# Side-chain swaps in a minibinder against streptomycin 6-kinase

The target was streptomycin 6-kinase from Propionibacteriales.

Target sequence: MGPDGQRWLDDLPRLVGELEQAWGLDVEGRGLPGGSASWVGRARDADGRPRVLKIGMPGHDLDDEARVLGLAAGRGLVGLRAHDPGRNALLLDELGPSLEAAVLPVEEKLEHLAAALTLVWEIPASALTPPGPGEDKASTLTRLVLDTDTRLGHPTPPAVLDLALEYAARRVAAHDPDRCVVVHGDPHPANALSTAPAPGDDGLAYRLVDPDGFLADPAYDLGVVLREWTGRLGERPRERLEGWCTLLADRCRLDAQVVWEWAYLERVSTGLHVLDFGAERMGRRFLDSAATLLTGR

Starting binder sequence: RFSKRYFYRLLKFLYYFMVTADLPNEFNDDLAGIASQLFSLFQEIFRAAVNGRSPEEIKEAVRRFDDLMDEFEE

Co-folded model of the target and the binder:
């Protein structure tokens, strides 16, 4: 049991009250745990403008996220209004419904994600500390795949594992710190929120939230985008996913093969990670999908 | 050994699965019950991760979440 975590949960109402006073907010209801290891609450500021209050859990500092959001200045990402490092809190613009909820063709959703991501990749790389030796994303995913597959008794079909590791080796060999950018790290449609009724200053209809915020190959973000959509691949999953890969790579002027390699590696590593946490059916779906990509069209 | 980074990744995936499961805005009584149970389990897993509960305790809650997601998809 973590005594810092227990105290944080008990202190949340007090922390919210202190932030309401400090920032002139009226926070709605109780708020909710979010997918970013944070408590999230809707609020109104003193001018009546809609805001989101975000408080990170112990051990999950929001300092890097705040730096990334601040340097983005609302381009590609949600606007940051305030940051209290001592309370581990962010004040953000409130945006509209998610791209996930939108009734749009998959290809249109991919275009919105690509548009936001190309702006995120323009954030100065000096915003973040480069990874140390062997701590680049591809090396990290290599270790995750090998260690997790072994610990779980080799649940990954050999052909799937071999291909994921081949792609990982290519991405390790290609790692170039001078070509890394600030990536989002988790750009799925539920992390893209509408700017309606009017586009923001960046012209986007959707902005991203919850950046993981690390330095990597921009193609990695497109690989994460392509990890999704397993239920939309239909009868020819490889052909379908390759078409989406080409669409994203062309839109972002990146190498489609590199995007594909990241996407495959991310799909396999995600499946193993989810298995490891006990969500066997959800994790198996990623690995089974990866197997269909070896032979399906 | 679970690191805090592994718990953060777990929470991100569970939240993602929960918000992207095709949950209708209106439910019949059975679906509303499942959606409510999924949300409660996510909150339980979140609290367990924040409090540093054992991996076995967290995995049991994750298995229940996984089972309910499978039931919902039927």
């Amino acid at each position: 049991m973590g005594p810092d975590g227990q105290r944080w949960l008990d202190d949340l109402p007090r922390l919210v009250g202190e932030l309401e006073q400090a920032w002139g907010l009226d926070v709605e209801g109780r708020g909710l745990p979010g997918g970013s290891a944070s408590w999230v609450g809707r609020a109104r500021d003193a001018d009546g403008r809609p805001r989101v209050l975000k408080i990170g859990m112990p051990g999950h500092d929001l300092d890097d996220e705040a730096r990334v959001l601040g340097l983005a200045a609302g381009r590609g990402l949600v606007g940051l209004r305030a940051h209290d490092p001592g309370r581990n809190a962010l004040l953000l613009d409130e945006l509209g419904p998610s791209l996930e909820a939108a009734v749009l063709p998959v290809e249109e959703k991919l275009e919105h994600l690509a548009a936001a991501l190309t702006l995120v990749w323009e954030i100065p790389a000096s915003a973040l500390t480069p990874p140390g030796p062997g701590e680049d994303k591809a090396s990290t995913l290599t270790r995750l795949v090998l260690d997790t597959d072994t610990r779980l008794g080799h649940p990954t079909p050999p052909a799937v594992l071999d291909l994921a590791l081949e792609y990982a080796a290519r991405r390790v060999a290609a790692h170039d710190p001078d070509r890394c950018v600030v990536v989002h790290g988790d750009p799925h449609p539920a992390n893209a929120l509408s700017t309606a009724p009017a586009p923001g200053d960046d012209g986007l209809a959707y902005r991203l939230v919850d950046p993981d915020g690390f330095l990597a190959d921009p193609a990695y973000d497109l690989g994460v985008v392509l990890r999704e959509w397993t239920g939309r691949l239909g009868e020819r999953p490889r052909e379908r996913l390759e078409g989406w890969c080409t669409l994203l790579a062309d839109r972002c002027r990146l190498d489609a093969q590199v995007v594909w390699e990241w996407a495959y590696l991310e799909r396999v590593s995600t499946g193993l990670h989810v298995l490891d946490f006990g969500a066997e059916r959800m994790g198996r779906r990623f690995l089974d999908s990866a197997a269909t990509l070896l032979t399906g069209r | 050994r679970f690191s805090k980074r592994y718990f953060y990744r777990l929470l991100k995936f569970l939240y993602y699965f929960m918000v992207t499961a095709d949950l209708p805005n209106e439910f019949n009584d059975d679906l509303a019950g499942i959606a409510s149970q999924l949300f409660s389990l996510f909150q339980e897993i979140f609290r367990a991760a924040v409090n540093g509960r054992s991996p076995e305790e967290i995995k049991e809650a994750v298995r229940r979440f996984d089972d309910l997601m499978d039931e919902f998809e039927e």

All structures and binding outcomes here came from computational prediction, and none was measured.

## 1. Val19Trp

For binding to the target, Val19Trp was predicted to be severely detrimental. Val19, in the binder's first helix, had only grazed the target's Glu100 and Ala190. With tryptophan there, the mutant could not be placed reliably, perhaps because the large indole ring lacked room. The starting design remained the reference, meaning the best design so far, on which each mutant was built.

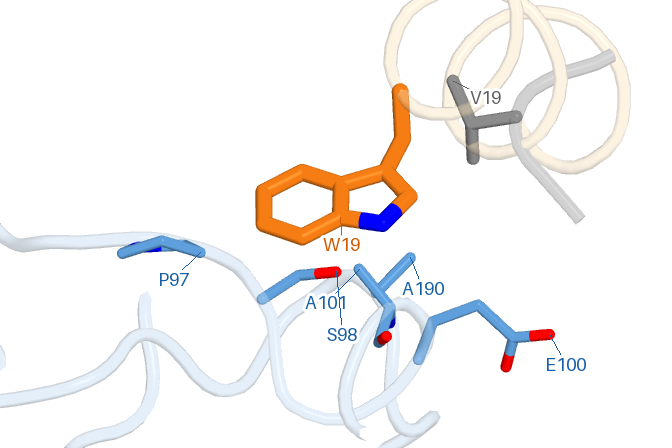
Val19Trp laid onto the earlier pose near target Glu100 and Ala190, with the old side chain gray, the new one orange and target residues blue. Throughout, dashed lines are the polar contacts of just the one model drawn; the text follows the consensus of the predictions, so the two can differ.

## 2. Leu11Tyr

When modelled, Leu11Tyr came out about level with the reference. Leu11, also in the first helix, had lightly brushed the target's Gly35 and Met57. Tyrosine lay against Gly34, Gly35 and Ala37 and hydrogen-bonded to the Gly34 backbone. The extra contact brought no clear gain, possibly because a new hydrogen bond must repay the cost of shedding water. Leucine stayed.

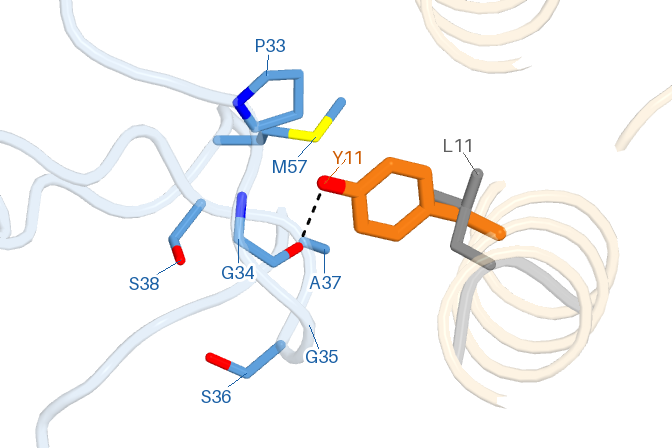
Leu11Tyr beside target Gly34, Gly35, Ala37 and Met57.

## 3. Tyr15Leu, Phe46Tyr and Asn51Asp

Given Tyr15Leu, Phe46Tyr and Asn51Asp, the binder was expected to bind far less strongly. In the first helix, Tyr15 had covered the target's Gly34 and Gly35. In the second, Phe46 had nestled against target Trp8, Pro33 and Ala37, while Asn51 hydrogen-bonded to the backbone of Gln6.

The mutant had no dependable binding arrangement and was dropped. Losing a flat ring, putting a hydroxyl into a nonpolar patch or replacing a hydrogen-bond donor with a charged acceptor could each have hurt, but their effects could not be separated.

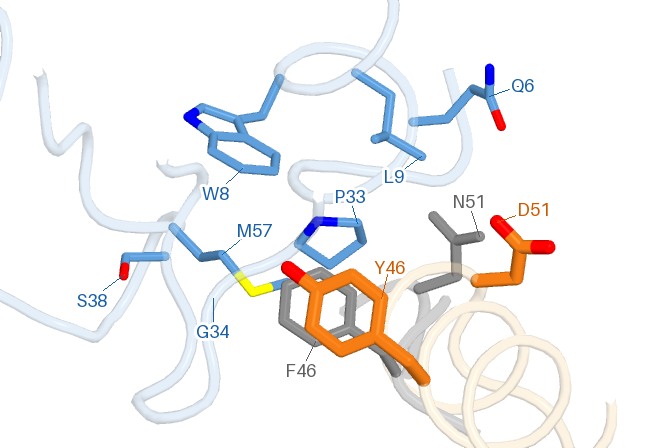
Phe46Tyr and Asn51Asp near target Gln6, Trp8, Pro33 and Met57.

## 4. Tyr15Phe

With Tyr15Phe, predicted affinity was neither appreciably raised nor lowered. Phenylalanine rested on the target's Gly34 and Gly35 just as tyrosine had. Glycines leave their backbone exposed for a flat ring to lie on, so the ring probably mattered more than its hydroxyl. The reference kept Tyr15.

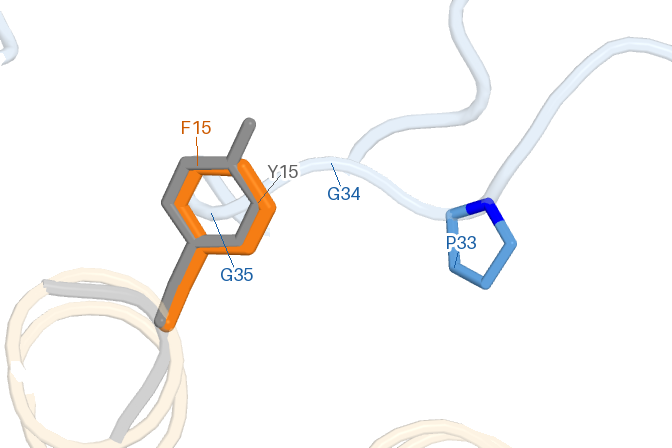
Tyr15Phe over target Pro33, Gly34 and Gly35.

## 5. Phe7Leu and Tyr8Val

The Phe7Leu and Tyr8Val mutant was predicted to bind far more avidly than the reference. Both swaps lay in the first helix. Phe7 had made no lasting target contact, and leucine only grazed the target's Met1. Tyr8 had touched target Ala37, Met57, Gly59 and His60 and hydrogen-bonded to the Pro58 backbone, whereas valine kept just Ala37 and His60.

Elsewhere, binder Lys12 gave up its salt bridge to target Asp186 and settled against Ser36, and binder Phe13 left Val274. Removing a rigid ring may have let the helix seat more comfortably, though the contacts did not account for so large a gain, and neither swap was tested alone. Both entered the reference.

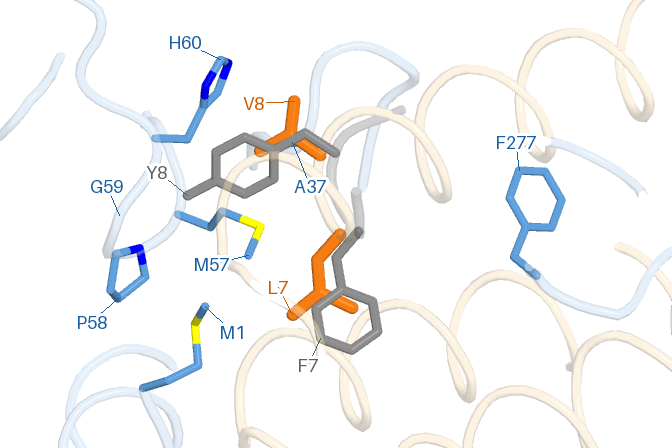
Tyr8Val and Phe7Leu near target Met1, Ala37, Pro58 and His60.

## 6. Lys12Tyr and Phe65Met

Versus the reference, Lys12Tyr with Phe65Met bound far worse in the prediction. Binder Lys12 had formed salt bridges with the target's Asp210 and Asp212, and Phe65, in the third helix, had leaned on target Met282. No convincing complex emerged for the mutant. Removing a positive charge from an acidic site was a plausible cause, although the lost ring at 65 may have contributed. Neither swap was kept.

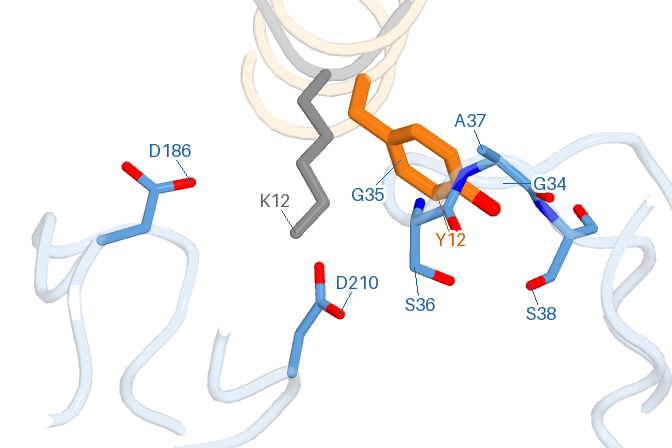
Lys12Tyr superimposed on the earlier pose near target Ser36, Asp186 and Asp210.

## 7. Phe17Leu, Val62Lys and Glu73Gln

Together, Phe17Leu, Val62Lys and Glu73Gln were predicted to be highly detrimental to binding. Phe17, in the first helix, had fitted against the target's Val274, Met282 and Phe286. In the third helix, Val62 had met target Phe277, Gly278 and Ala279, and Glu73 had paired with Arg285.

The mutant's position on the target was uncertain. It had shrunk a hydrophobic side chain, put a charge on a nonpolar surface and neutralized a salt-bridge partner, any of which might have been costly. The reference stood.

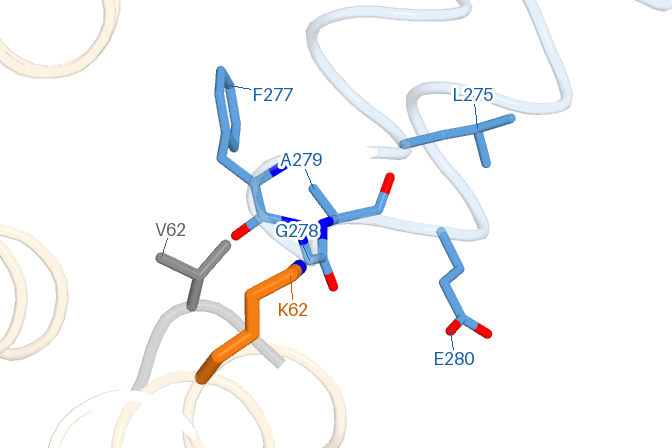
Val62Lys laid onto the earlier pose beside target Phe277, Gly278 and Ala279.

## 8. Val8Arg and Leu14Ile

Val8Arg with Leu14Ile came out roughly even with the reference in the modelling. Arginine touched the target's Ala37 and His60, as valine had, while Ile14 lost leucine's contact with Phe277. Binder Tyr6 gained a hydrogen bond to the target's Asp276 backbone, and Lys12 left Ser36. Position 8 evidently accepted a long, flexible side chain, which argued against length alone having been a problem for tyrosine. The pair was not adopted.

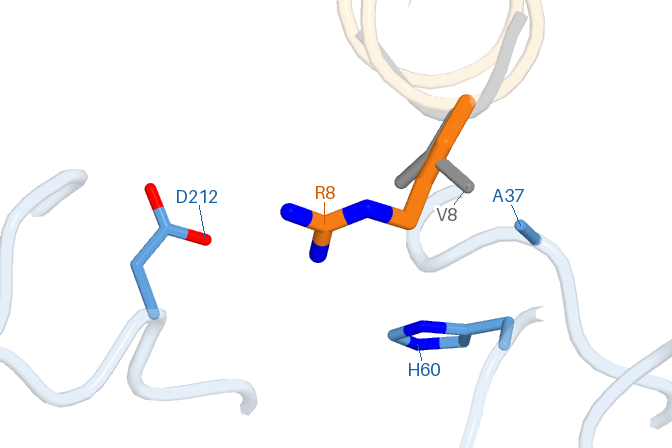
Val8Arg near target Ala37, His60 and Asp212.

## 9. Leu23Val

Edited by Leu23Val, the binder was expected to bind more strongly. Position 23 lay in the loop after the first helix, and neither side chain touched the target consistently, so the contacts offered no explanation. Valine's branching near the backbone might have favored a useful loop shape. The swap was carried forward.

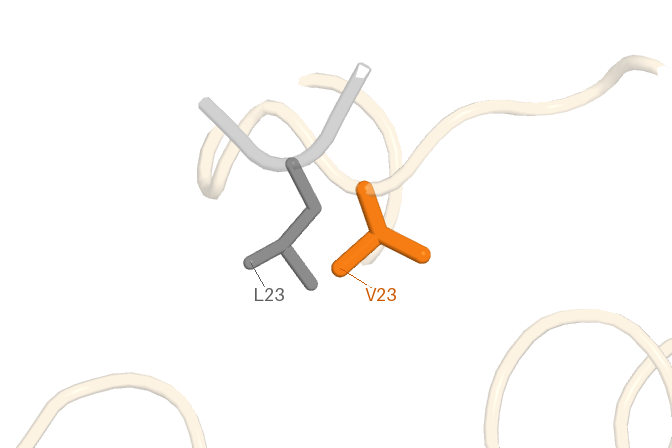
Leu23Val, with no target residue close enough to be drawn.

## 10. Lys12Thr and Asp66Phe

With Lys12Thr and Asp66Phe, predicted affinity was sharply lowered. Threonine only skimmed the target's Ser36 and Asp186 and lost lysine's salt bridge to Asp212. Asp66, in the third helix, had hydrogen-bonded to the backbone of target Glu280, Arg281 and Met282 and formed a salt bridge with Arg281. Phenylalanine merely rested on Ala279 and Met282. Binder Tyr6 also lost its hydrogen bonds to target Asp276 and Phe277.

A carboxylate suits the exposed backbone amides at the start of a helix, which a phenyl ring cannot satisfy. Either lost charge could have explained the drop, and the mutant was discarded.

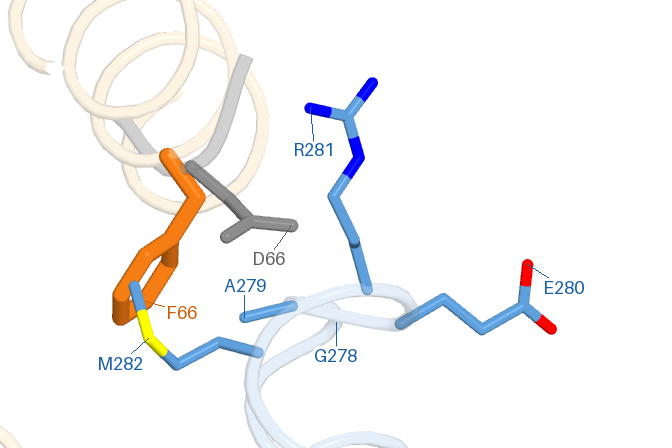
Asp66Phe against target Ala279, Glu280, Arg281 and Met282.

## 11. Tyr16Thr and Asp70Tyr

The Tyr16Thr and Asp70Tyr mutant was predicted to bind much as the reference did. Tyr16, in the first helix, had touched the target's His188 and hydrogen-bonded to Glu228, while the shorter threonine hydrogen-bonded to His188 instead. In the third helix, Tyr70 still lay against target Arg281 but lacked aspartate's salt bridge. Neither original polar link seemed essential, unless the swaps offset each other. The reference was unchanged.

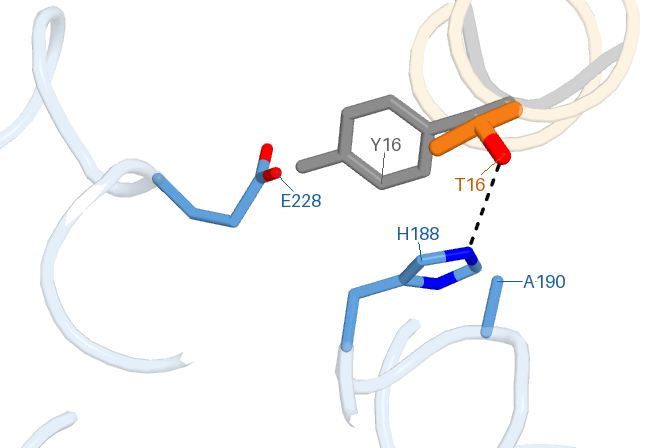
Tyr16Thr near target His188, Ala190 and Glu228.

## 12. Tyr15His, Phe27Leu and Asp66Glu

Compared with the reference, the combination of Tyr15His, Phe27Leu and Asp66Glu was computed to bind worse. Histidine still covered the target's Gly34 and Gly35. In a binder loop, Leu27 lost phenylalanine's contact with target Arg30. Glu66 preserved the backbone hydrogen bonds to Glu280, Arg281 and Met282, but not the Arg281 salt bridge. The longer acid or the smaller, more polar ring at 15 may have fitted less well, though no single cause could be assigned. None was retained.

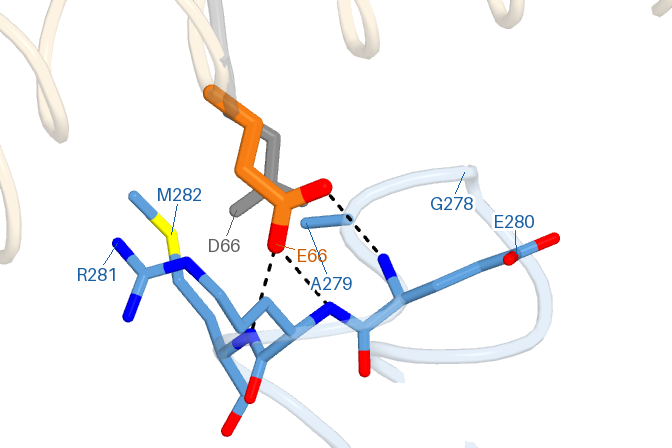
Asp66Glu beside target Glu280, Arg281 and Met282.

## 13. Phe17Leu

On its own, Phe17Leu was predicted to be strongly detrimental to binding. Leucine kept the contact with target Met282 but no longer reached Val274 or Phe286. Binder Phe13 traded target Thr270 for Phe286, Phe65 came away from Met282, and Tyr6 lost its hydrogen bond to the Phe277 backbone.

The aromatic ring probably both filled this hydrophobic patch and supported its neighbors. This swap could by itself have accounted for the drop in mutant 7, leaving its companions there unjudged. Phe17 stayed.

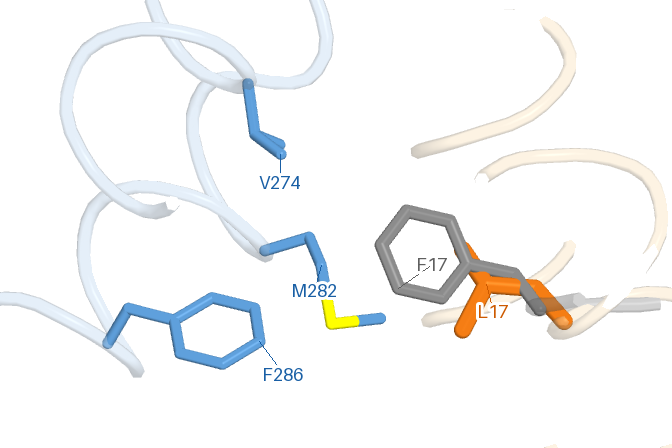
Phe17Leu facing target Val274, Met282 and Phe286.

## 14. Arg9Trp, Gly52Arg and Arg63Gln

When modelled, Arg9Trp, Gly52Arg and Arg63Gln together fell far behind the reference. Arg9, in the first helix, had touched the target's His273 while sitting near the like-charged Lys137. Gly52, in the loop after the second helix, had grazed target Met1, and Arg63 in the third helix had met Gly278.

No trustworthy pose was found, and the mutant was set aside. Loop glycines often adopt backbone angles that other residues resist, making Gly52Arg one suspect, but the swaps could not be told apart.

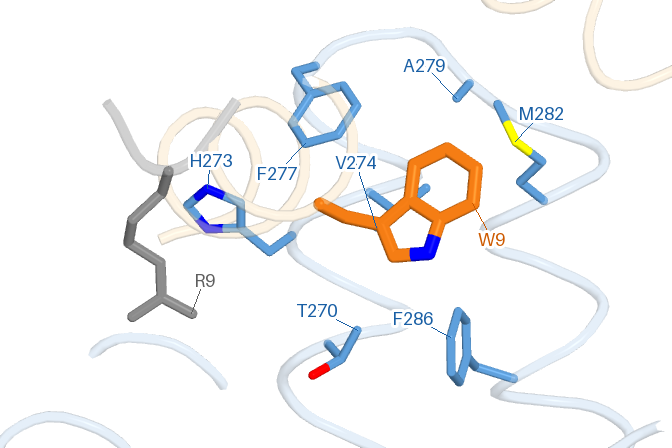
Arg9Trp superimposed on the earlier pose near target Thr270, His273, Val274 and Phe277.

## 15. Tyr6Ala, Arg9Trp and Phe27Arg

Carrying Tyr6Ala, Arg9Trp and Phe27Arg, the binder was expected to bind more strongly. Tryptophan spread across the target's Thr270, His273, Val274 and Phe277, and the repulsion with Lys137 disappeared. One helical turn away, Ala6 only brushed His273 and Phe277, giving up tyrosine's packing and its hydrogen bonds to Asp276 and Phe277. Arg27 lost the contact with target Arg30.

Other binder residues adjusted. Phe2 reached target Phe277, Phe13 moved from Phe277 to Phe286, Phe17 left Val274, and Tyr16 switched its hydrogen bond from Glu228 to Glu100.

The indole plausibly suited this largely nonpolar surface better than arginine. Because Arg9Trp was also in mutant 14, its value seemed to depend on its companions: Ala6 may have made room for it, or the other swaps in mutant 14 may have done the harm. All three swaps here joined the reference.

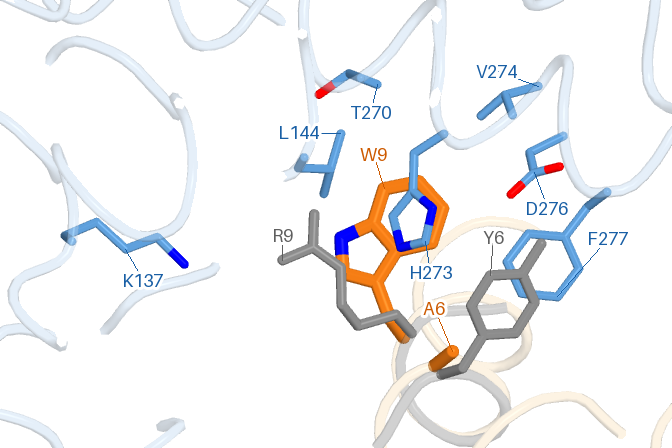
Arg9Trp and Tyr6Ala near target Lys137, His273, Val274 and Phe277.

## 16. Phe2Tyr

With Phe2Tyr, computed affinity was essentially neither raised nor lowered. Near the binder's N-terminus, tyrosine kept the contact with target Phe277 and added a hydrogen bond to the Asp276 backbone. As at position 11, the added bond may simply have replaced one to water. Phe2 was retained.

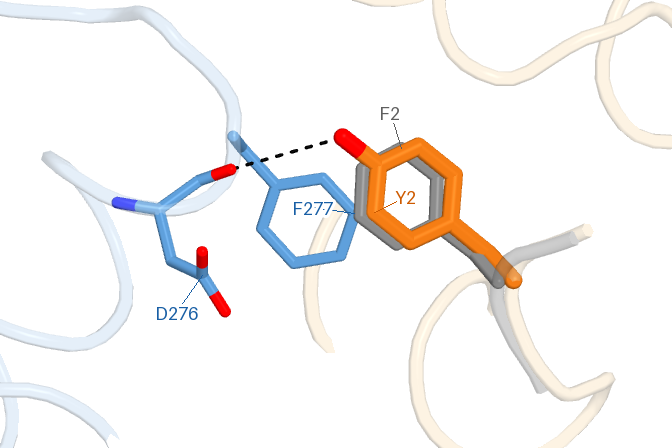
Phe2Tyr beside target Asp276 and Phe277.

## 17. Lys4Ser and Asp70Ser

The Lys4Ser and Asp70Ser mutant was predicted to bind about as avidly as the reference. At the start of the first helix, Ser4 kept lysine's contact with target Gly59 but lost Met1. Ser70 scarcely reached Arg281 and gave up the salt bridges to Arg281 and Arg285. Together with mutant 11, this suggested that the charge at 70 added little, perhaps because water screened it. Neither swap was adopted.

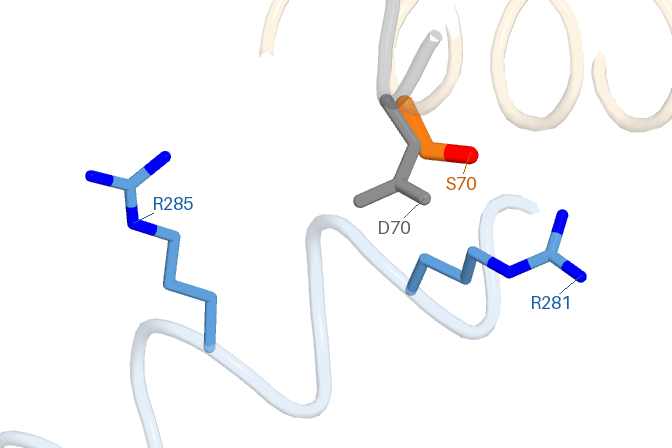
Asp70Ser near target Arg281 and Arg285.

## The final design and what the target wants

The best design overall was mutant 15, which carried Tyr6Ala, Phe7Leu, Tyr8Val, Arg9Trp, Leu23Val and Phe27Arg. It had a confidently modelled interface and was predicted to bind far better than the starting design.

Final binder sequence: RFSKRALVWLLKFLYYFMVTADVPNERNDDLAGIASQLFSLFQEIFRAAVNGRSPEEIKEAVRRFDDLMDEFEE

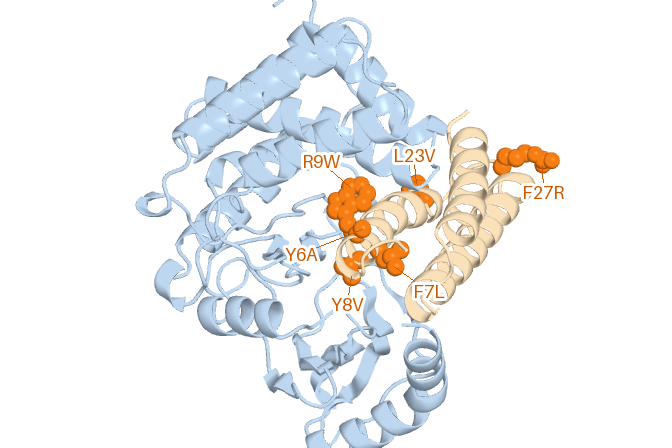
The final complex, with the target pale blue, the binder pale orange and side chains that differ from the start as orange spheres.

The predictions favored aromatic side chains from the binder's first helix on the target's hydrophobic surface between Thr270 and Phe286. The evidence was clearest for Phe17, while Phe13 and Trp9, the latter accompanied by a small residue at 6, covered the adjoining area. At binder position 15, tyrosine and phenylalanine served equally over target Gly34 and Gly35. Phe46 and Val50 supplied nonpolar packing around target Trp8 and Met57, as did Val62 and Phe65 around Phe277 and Met282, though none was tested alone.

The favored designs also kept binder Lys12 by target Asp210 and Asp212, and binder Asp66 on the backbone from Glu280 to Met282. Every mutant altering either fared worse, always alongside other swaps. Binder positions 4, 16 and 70 appeared more forgiving, and extra hydrogen bonds from positions 2 and 11 earned no clear advantage.

The predictions argued against tryptophan at binder position 19 and leucine at 17 and, less decisively, against keeping aromatic rings at both 7 and 8 or arginine at 9 near target Lys137. They also favored valine over leucine at 23, where neither held any steady contact with the target.